The target is a DUF3572 domain-containing protein from Rhodospirillales, and the sequence used here may be just one domain of it. The site is mostly helical, with exposed alanines and leucines bordered by charged side chains. The binder is a nanobody, numbered sequentially along its chain. All structures and binding effects described here are computed, and none has been measured.

Target sequence: MTPESAETVALKALAFIAADSDELERLLARTGLTPETLRSQAGDPALLGGVLDFLLEQDDRLLAFCQDAGLAPEETTRARSRLPGGAGEMVLP

Starting nanobody: QVQLQESGGGLVQPGGSLRLSCAASGDISSFLAGGWYRQSPGKQRELVATIILGGITFHVYSVKGRFTISRENAKNAWYLQMNSLKPEDTGVYYCHAVDDDVEQSWGQGTQVTVSS

This is the structural model for those sequences.
Amino acid sequence: MTPESAETVALKALAFIAADSDELERLLARTGLTPETLRSQAGDPALLGGVLDFLLEQDDRLLAFCQDAGLAPEETTRARSRLPGGAGEMVLP
Amino acid sequence: QVQLQESGGGLVQPGGSLRLSCAASGDISSFLAGGWYRQSPGKQRELVATIILGGITFHVYSVKGRFTISRENAKNAWYLQMNSLKPEDTGVYYCHAVDDDVEQSWGQGTQVTVSS
């Protein structure tokens, strides 16, 4: 399995979450994002870090994504660490 | 909510190809996501592929490299190109959308049967 860039992993996670409207609503509520912001800024690395944070907060969510994407869970954790705020850095609102 | 209508299903031999189409009753340019799910006999509906804003796609691992989702805003439609079909791909394929109010819509489904 070829390692993917942190941004690519996060974009796949966003697409996976957006496929389920209940999960997408939870993402928006958890992050404070709006559909408009998501539409205009989906490629922003800080936003993508937040998407991976949402995914990593619950094991069942993470495992479902990894199973569907064909990724090991540690690939997702590694991707998070390479995006803004992932190495202990605080992401300010 | 928009109404979604699938077409393009049918019977095909293993190794063959089909192209599914999903036509929406309204403008899809602002939709957050469009996608395809499938349901095999005796199983729960499962995600196949999603396309979101900016053309970012996700395909489940079992179809990666064989299926391609695409979106055509001008025609208010998205598509699933299915190549190298296998018997395990048999099922009812449902078009799915999430609009800009985060409300979902489902199509009625189109049957895909892959058998020798």

Round 1 makes the CDR3 replacement V98L, and predicted affinity is lower. Valine rests against target S21, while leucine also reaches A18 and L24. The added contacts do not explain the loss, though the longer side chain may fit less comfortably.

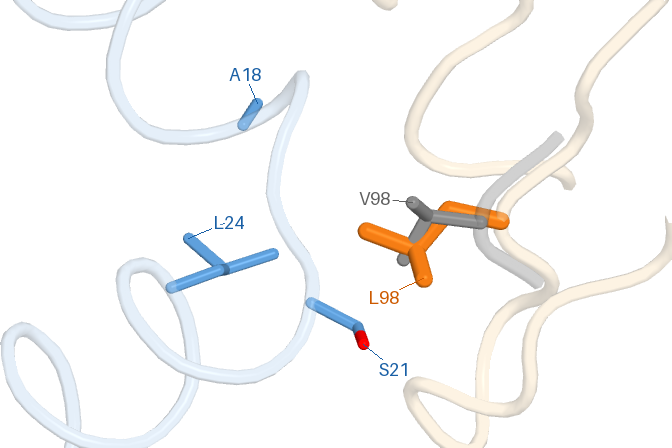
V98L near target A18, S21 and L24, with the old side chain gray, the new one orange and target residues blue. Dashes in these pictures mark polar contacts in a single prediction; some don't hold up in repeat predictions, and the text doesn't count them.

Round 2 pairs I56R in CDR2 with D100E in CDR3. Predicted affinity is much lower. Binder I56 lies against target L11, and D100 only grazes P35 and R39. The variant has no reliable pose, so its contacts are unknown. A charge beside L11 is a plausible problem, but either replacement could be responsible.

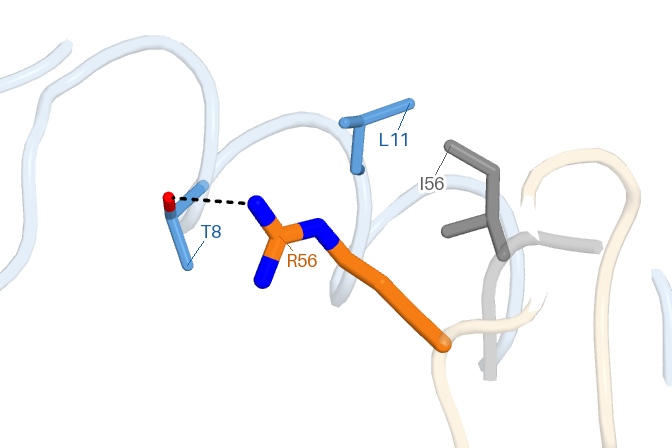
I56R with target T8 and L11.

In round 3, F58W and H59R in CDR2 are together predicted to be very damaging. Binder F58 sits among target K12, F16, D68 and A69, whereas H59 just brushes D68. No dependable complex emerges. Tryptophan may be too bulky here, although the arginine's effect cannot be separated.

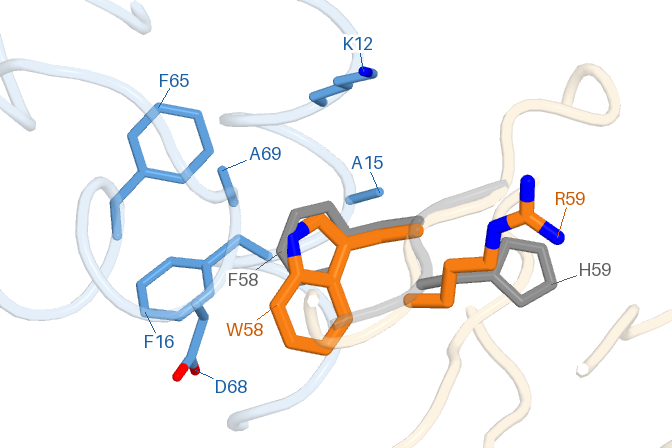
F58W and H59R laid onto the earlier pose, near target K12, F16, F65, D68 and A69.

Round 4 combines F58Y with V102I in CDR3, leaving predicted affinity about the same. Tyrosine keeps a similar ring, adds target A15 and hydrogen-bonds to the backbone of D68 and A69. Isoleucine retains valine's contacts with target S21, L24 and E25 and extends to L28 and P35. These conservative changes bring no net gain and are not kept.

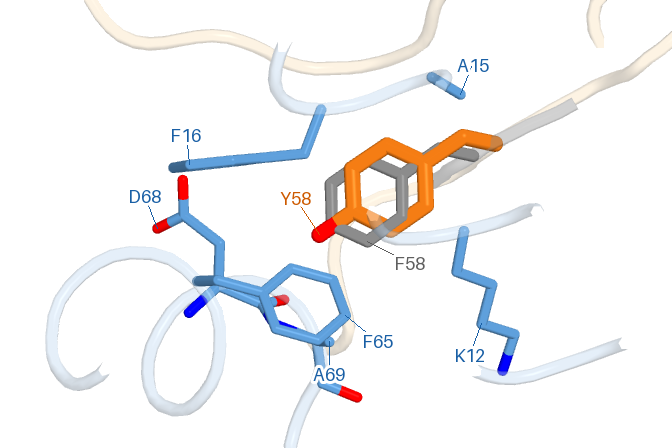
F58Y among target K12, A15, F16, F65, D68 and A69.

For round 5, with A33L in CDR1 and I56Q, predicted affinity is far lower. Binder A33 meets target A18 with only a methyl group, so leucine might push the surfaces apart. Glutamine would also put a polar group beside target L11. Without a trustworthy pose, both remain conjectures.

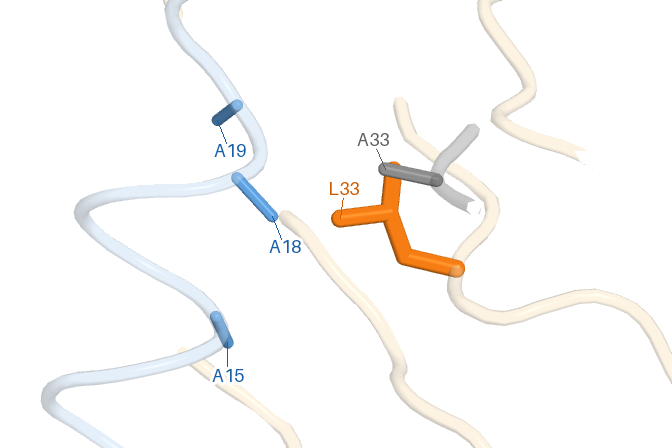
A33L facing target A15, A18 and A19.

Round 6 brings S30P and L32R into CDR1, a pair predicted to be severely damaging. The backbone of binder S30 hydrogen-bonds to target R39, and L32 lies on target L24 and P35. The variant cannot be placed with confidence. Proline could distort the loop, and arginine would bring a positive charge onto a hydrophobic patch near R39.

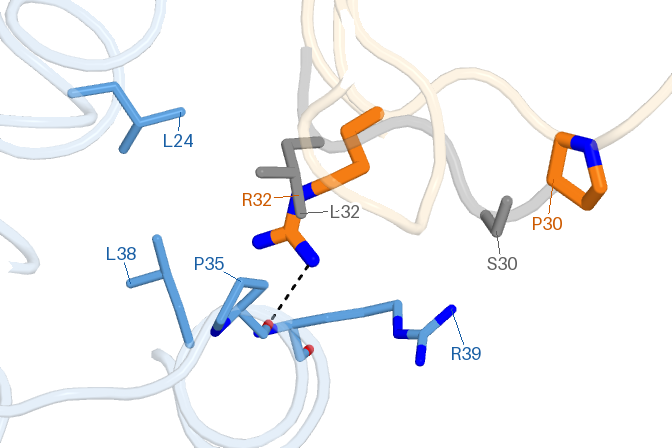
S30P and L32R near target L24, P35, L38 and R39.

Round 7 tries L53W and F58D in CDR2, and predicted affinity is much lower. The original leucine touches target R39, but the variant's placement is uncertain. Aspartate removes the ring that covers target F16 and puts an acid near D68, which seems unfavorable. The tryptophan may contribute as well.

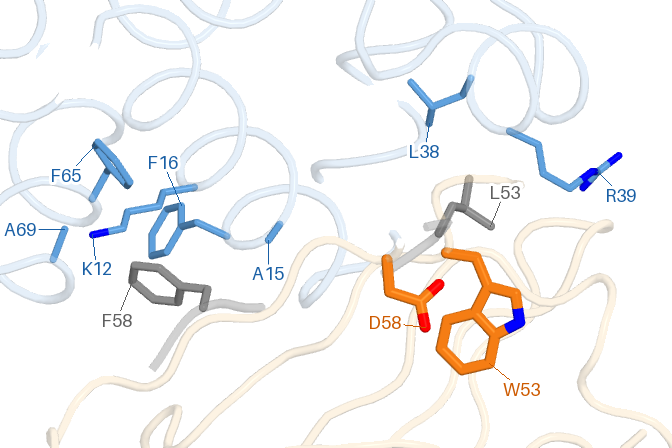
L53W and F58D laid onto the earlier pose, near target K12, F16, L38, R39 and A69.

Round 8 makes L53G alone, which is predicted to be tolerated. Glycine gives up the contact with target R39 at no evident cost, suggesting that leucine contributes little here. The starting sequence remains the working design.

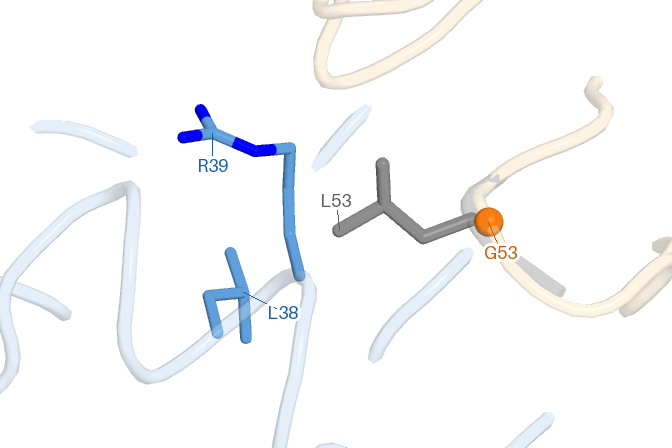
L53G beside target L38 and R39.

In round 9, the CDR3 replacements V98Y and V102S give far lower predicted affinity. Both valines rest on target S21, and V102 also covers L24 and E25. There is no convincing pose to inspect, but tyrosine could crowd the helix while serine strips away nonpolar surface.

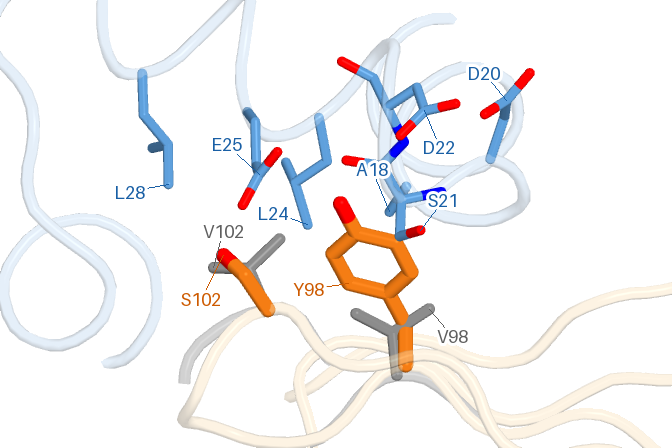
V98Y and V102S laid onto the earlier pose, near target A18, S21, L24 and E25.

Round 10 makes V102T, which is predicted to be damaging. Threonine is nearly the shape of valine, yet it keeps only the contact with target E25, losing S21 and L24. Since the change trades a methyl for a hydroxyl, this position probably needs a nonpolar side chain.

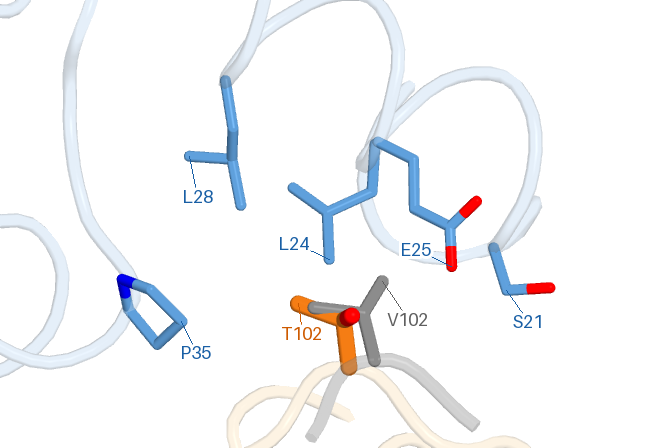
V102T near target S21, L24, E25, L28 and P35.

Round 11 combines F31L in CDR1 with Q104E in CDR3, and predicted affinity is higher. Neither side chain at binder position 31 has a persistent target contact, and glutamate packs against and hydrogen-bonds to target S21 just as glutamine does. Binder Y61 now touches target A69, but it also does so in round 4 without a gain. The contacts leave the improvement unexplained. Both replacements enter the working design.

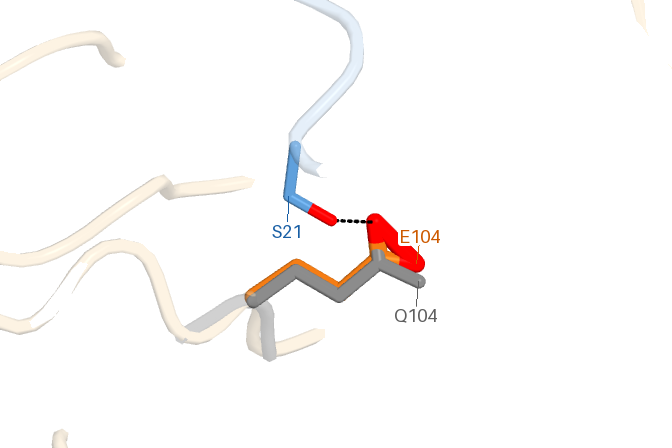
Q104E beside target S21.

With H96Y in CDR3, round 12 leaves predicted affinity essentially unchanged. Histidine hydrogen-bonds to the backbone of target A19, while tyrosine packs against that residue. One interaction seems to substitute for the other, and the working design keeps histidine.

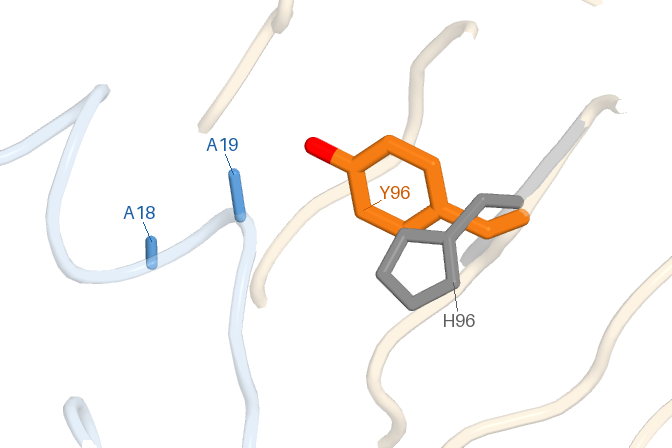
H96Y next to target A18 and A19.

Round 13 makes L53F, which is predicted to be advantageous. Where leucine reaches only target R39, phenylalanine also meets L14, L38 and A42. The ring probably fills a hydrophobic hollow that leucine leaves largely empty, which would also explain why glycine costs so little. F53 is carried forward.

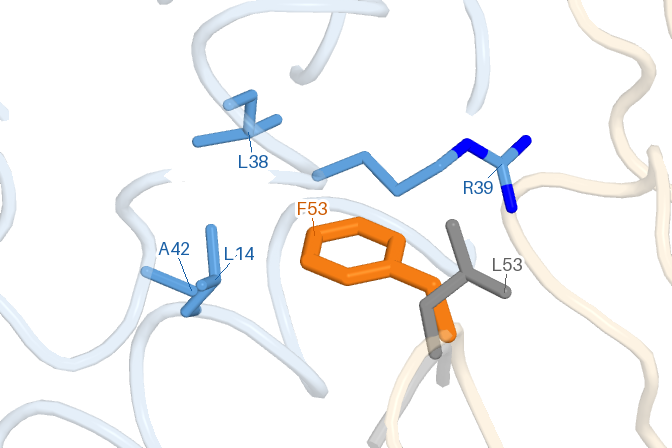
L53F among target L14, L38, R39 and A42.

In round 14, G54S in CDR2 and E103R in CDR3 give higher predicted affinity. Neither position holds a lasting contact with the target, before or after, although binder L32 gains one with target R39. The effect may be indirect, through loop shape or overall charge, and cannot be assigned to either replacement. Both join the working design.

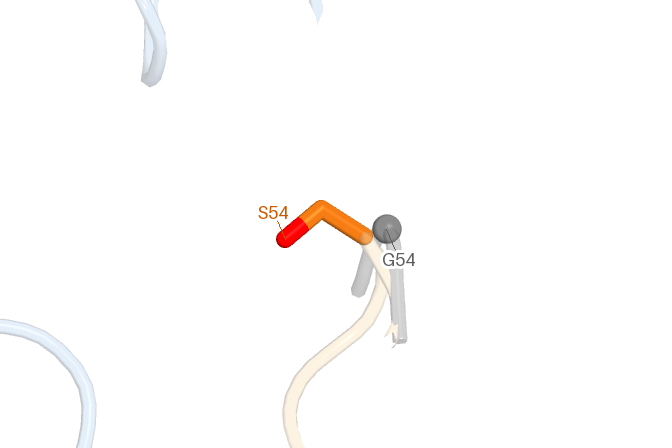
G54S, with no target residue close enough to draw.

Round 15 pairs D100Y with V102L in CDR3. Predicted affinity is lower. In the working design, D100 now forms a salt bridge with target R39, which tyrosine exchanges for packing on P35 and R39. Leucine at 102 gains target L28 but loses S21. CDR1 loosens too: binder L31 loses a backbone hydrogen bond it has by now formed with R39, and L32 leaves P35 and R39. The aspartate may help hold R39 in place for that loop, though the leucine could share the blame.

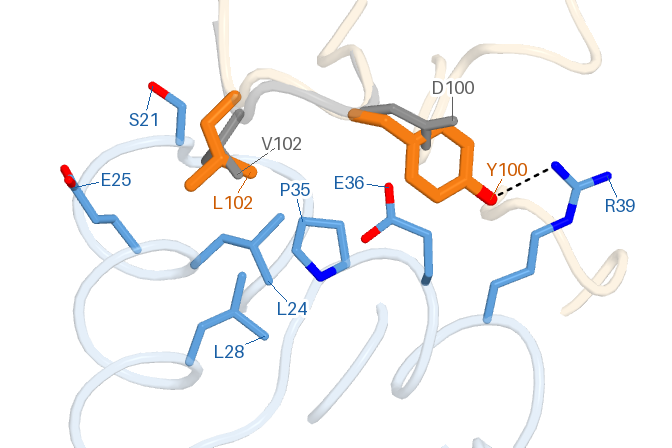
D100Y and V102L near target S21, L24, E25, L28, P35 and R39.

Round 16 introduces L31I and F53E, together predicted to be strongly damaging. Glutamate forms a salt bridge with target R39 but abandons L38 and A42. Binder I31 keeps only a glancing contact with R39 in place of the backbone hydrogen bond. The new charge pair apparently cannot make up for these combined losses.

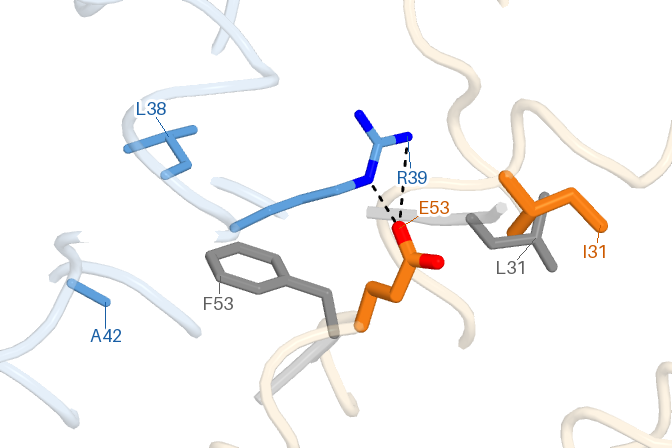
L31I and F53E near target L38, R39 and A42.

Round 17 makes I56Y, which is predicted to be tolerated. Tyrosine preserves the contact with target L11 and adds K12, while binder F58 picks up target A15. The position appears to have room for a ring but gains nothing from it, so isoleucine stays.

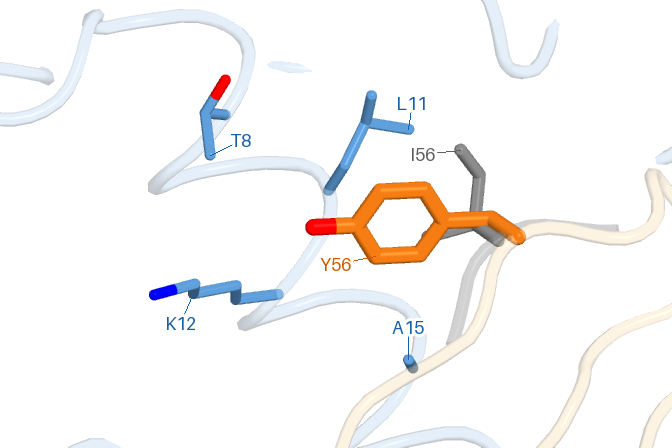
I56Y near target T8, L11, K12 and A15.

The best design is the one from round 14, carrying F31L, L53F, G54S, E103R and Q104E. Its predicted affinity is far higher than that of the start, and its interface is modelled with confidence.

Final nanobody: QVQLQESGGGLVQPGGSLRLSCAASGDISSLLAGGWYRQSPGKQRELVATIIFSGITFHVYSVKGRFTISRENAKNAWYLQMNSLKPEDTGVYYCHAVDDDVRESWGQGTQVTVSS

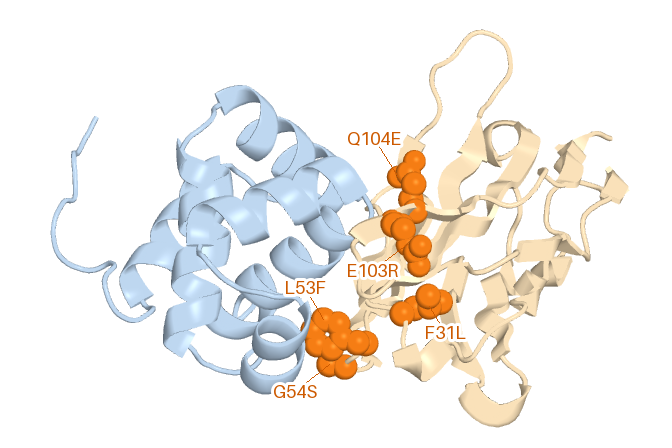
The final complex, with the target pale blue, the binder pale orange and side chains that differ from the start as orange spheres.

The predictions favor a binder that covers the target's nonpolar helical surface with closely fitting side chains. Phenylalanine at binder position 53, against target L38, R39 and A42, is the one gain traced to a single replacement. Position 58 suits phenylalanine, and probably tyrosine, over target F16 and A69. Binder L32 and A33 cover target L24, P35 and A18, position 56 takes isoleucine or tyrosine against target L11, and valines suit 98 and 102 beside target S21.

Polar contacts secure the edges in the model. Target R39 engages the backbone of binder residues 29 to 31 and the acid of D100, binder E104 bonds to target S21, and framework Y37 and Y61 bond to the backbone of target A19 and D68. Binder L31, S54, R103 and E104 are worth keeping, though their individual contributions are unknown.

The predictions argue against extra bulk at binder position 98 and a polar side chain at 102. Less certainly, because these changes come in pairs, they disfavor proline at 30, enlarging 33, tryptophan at 58, losing the acid at 100, and charged or strongly polar residues at 32, 53, 56 and 58. A longer list of contacts is not enough to raise predicted affinity on this target.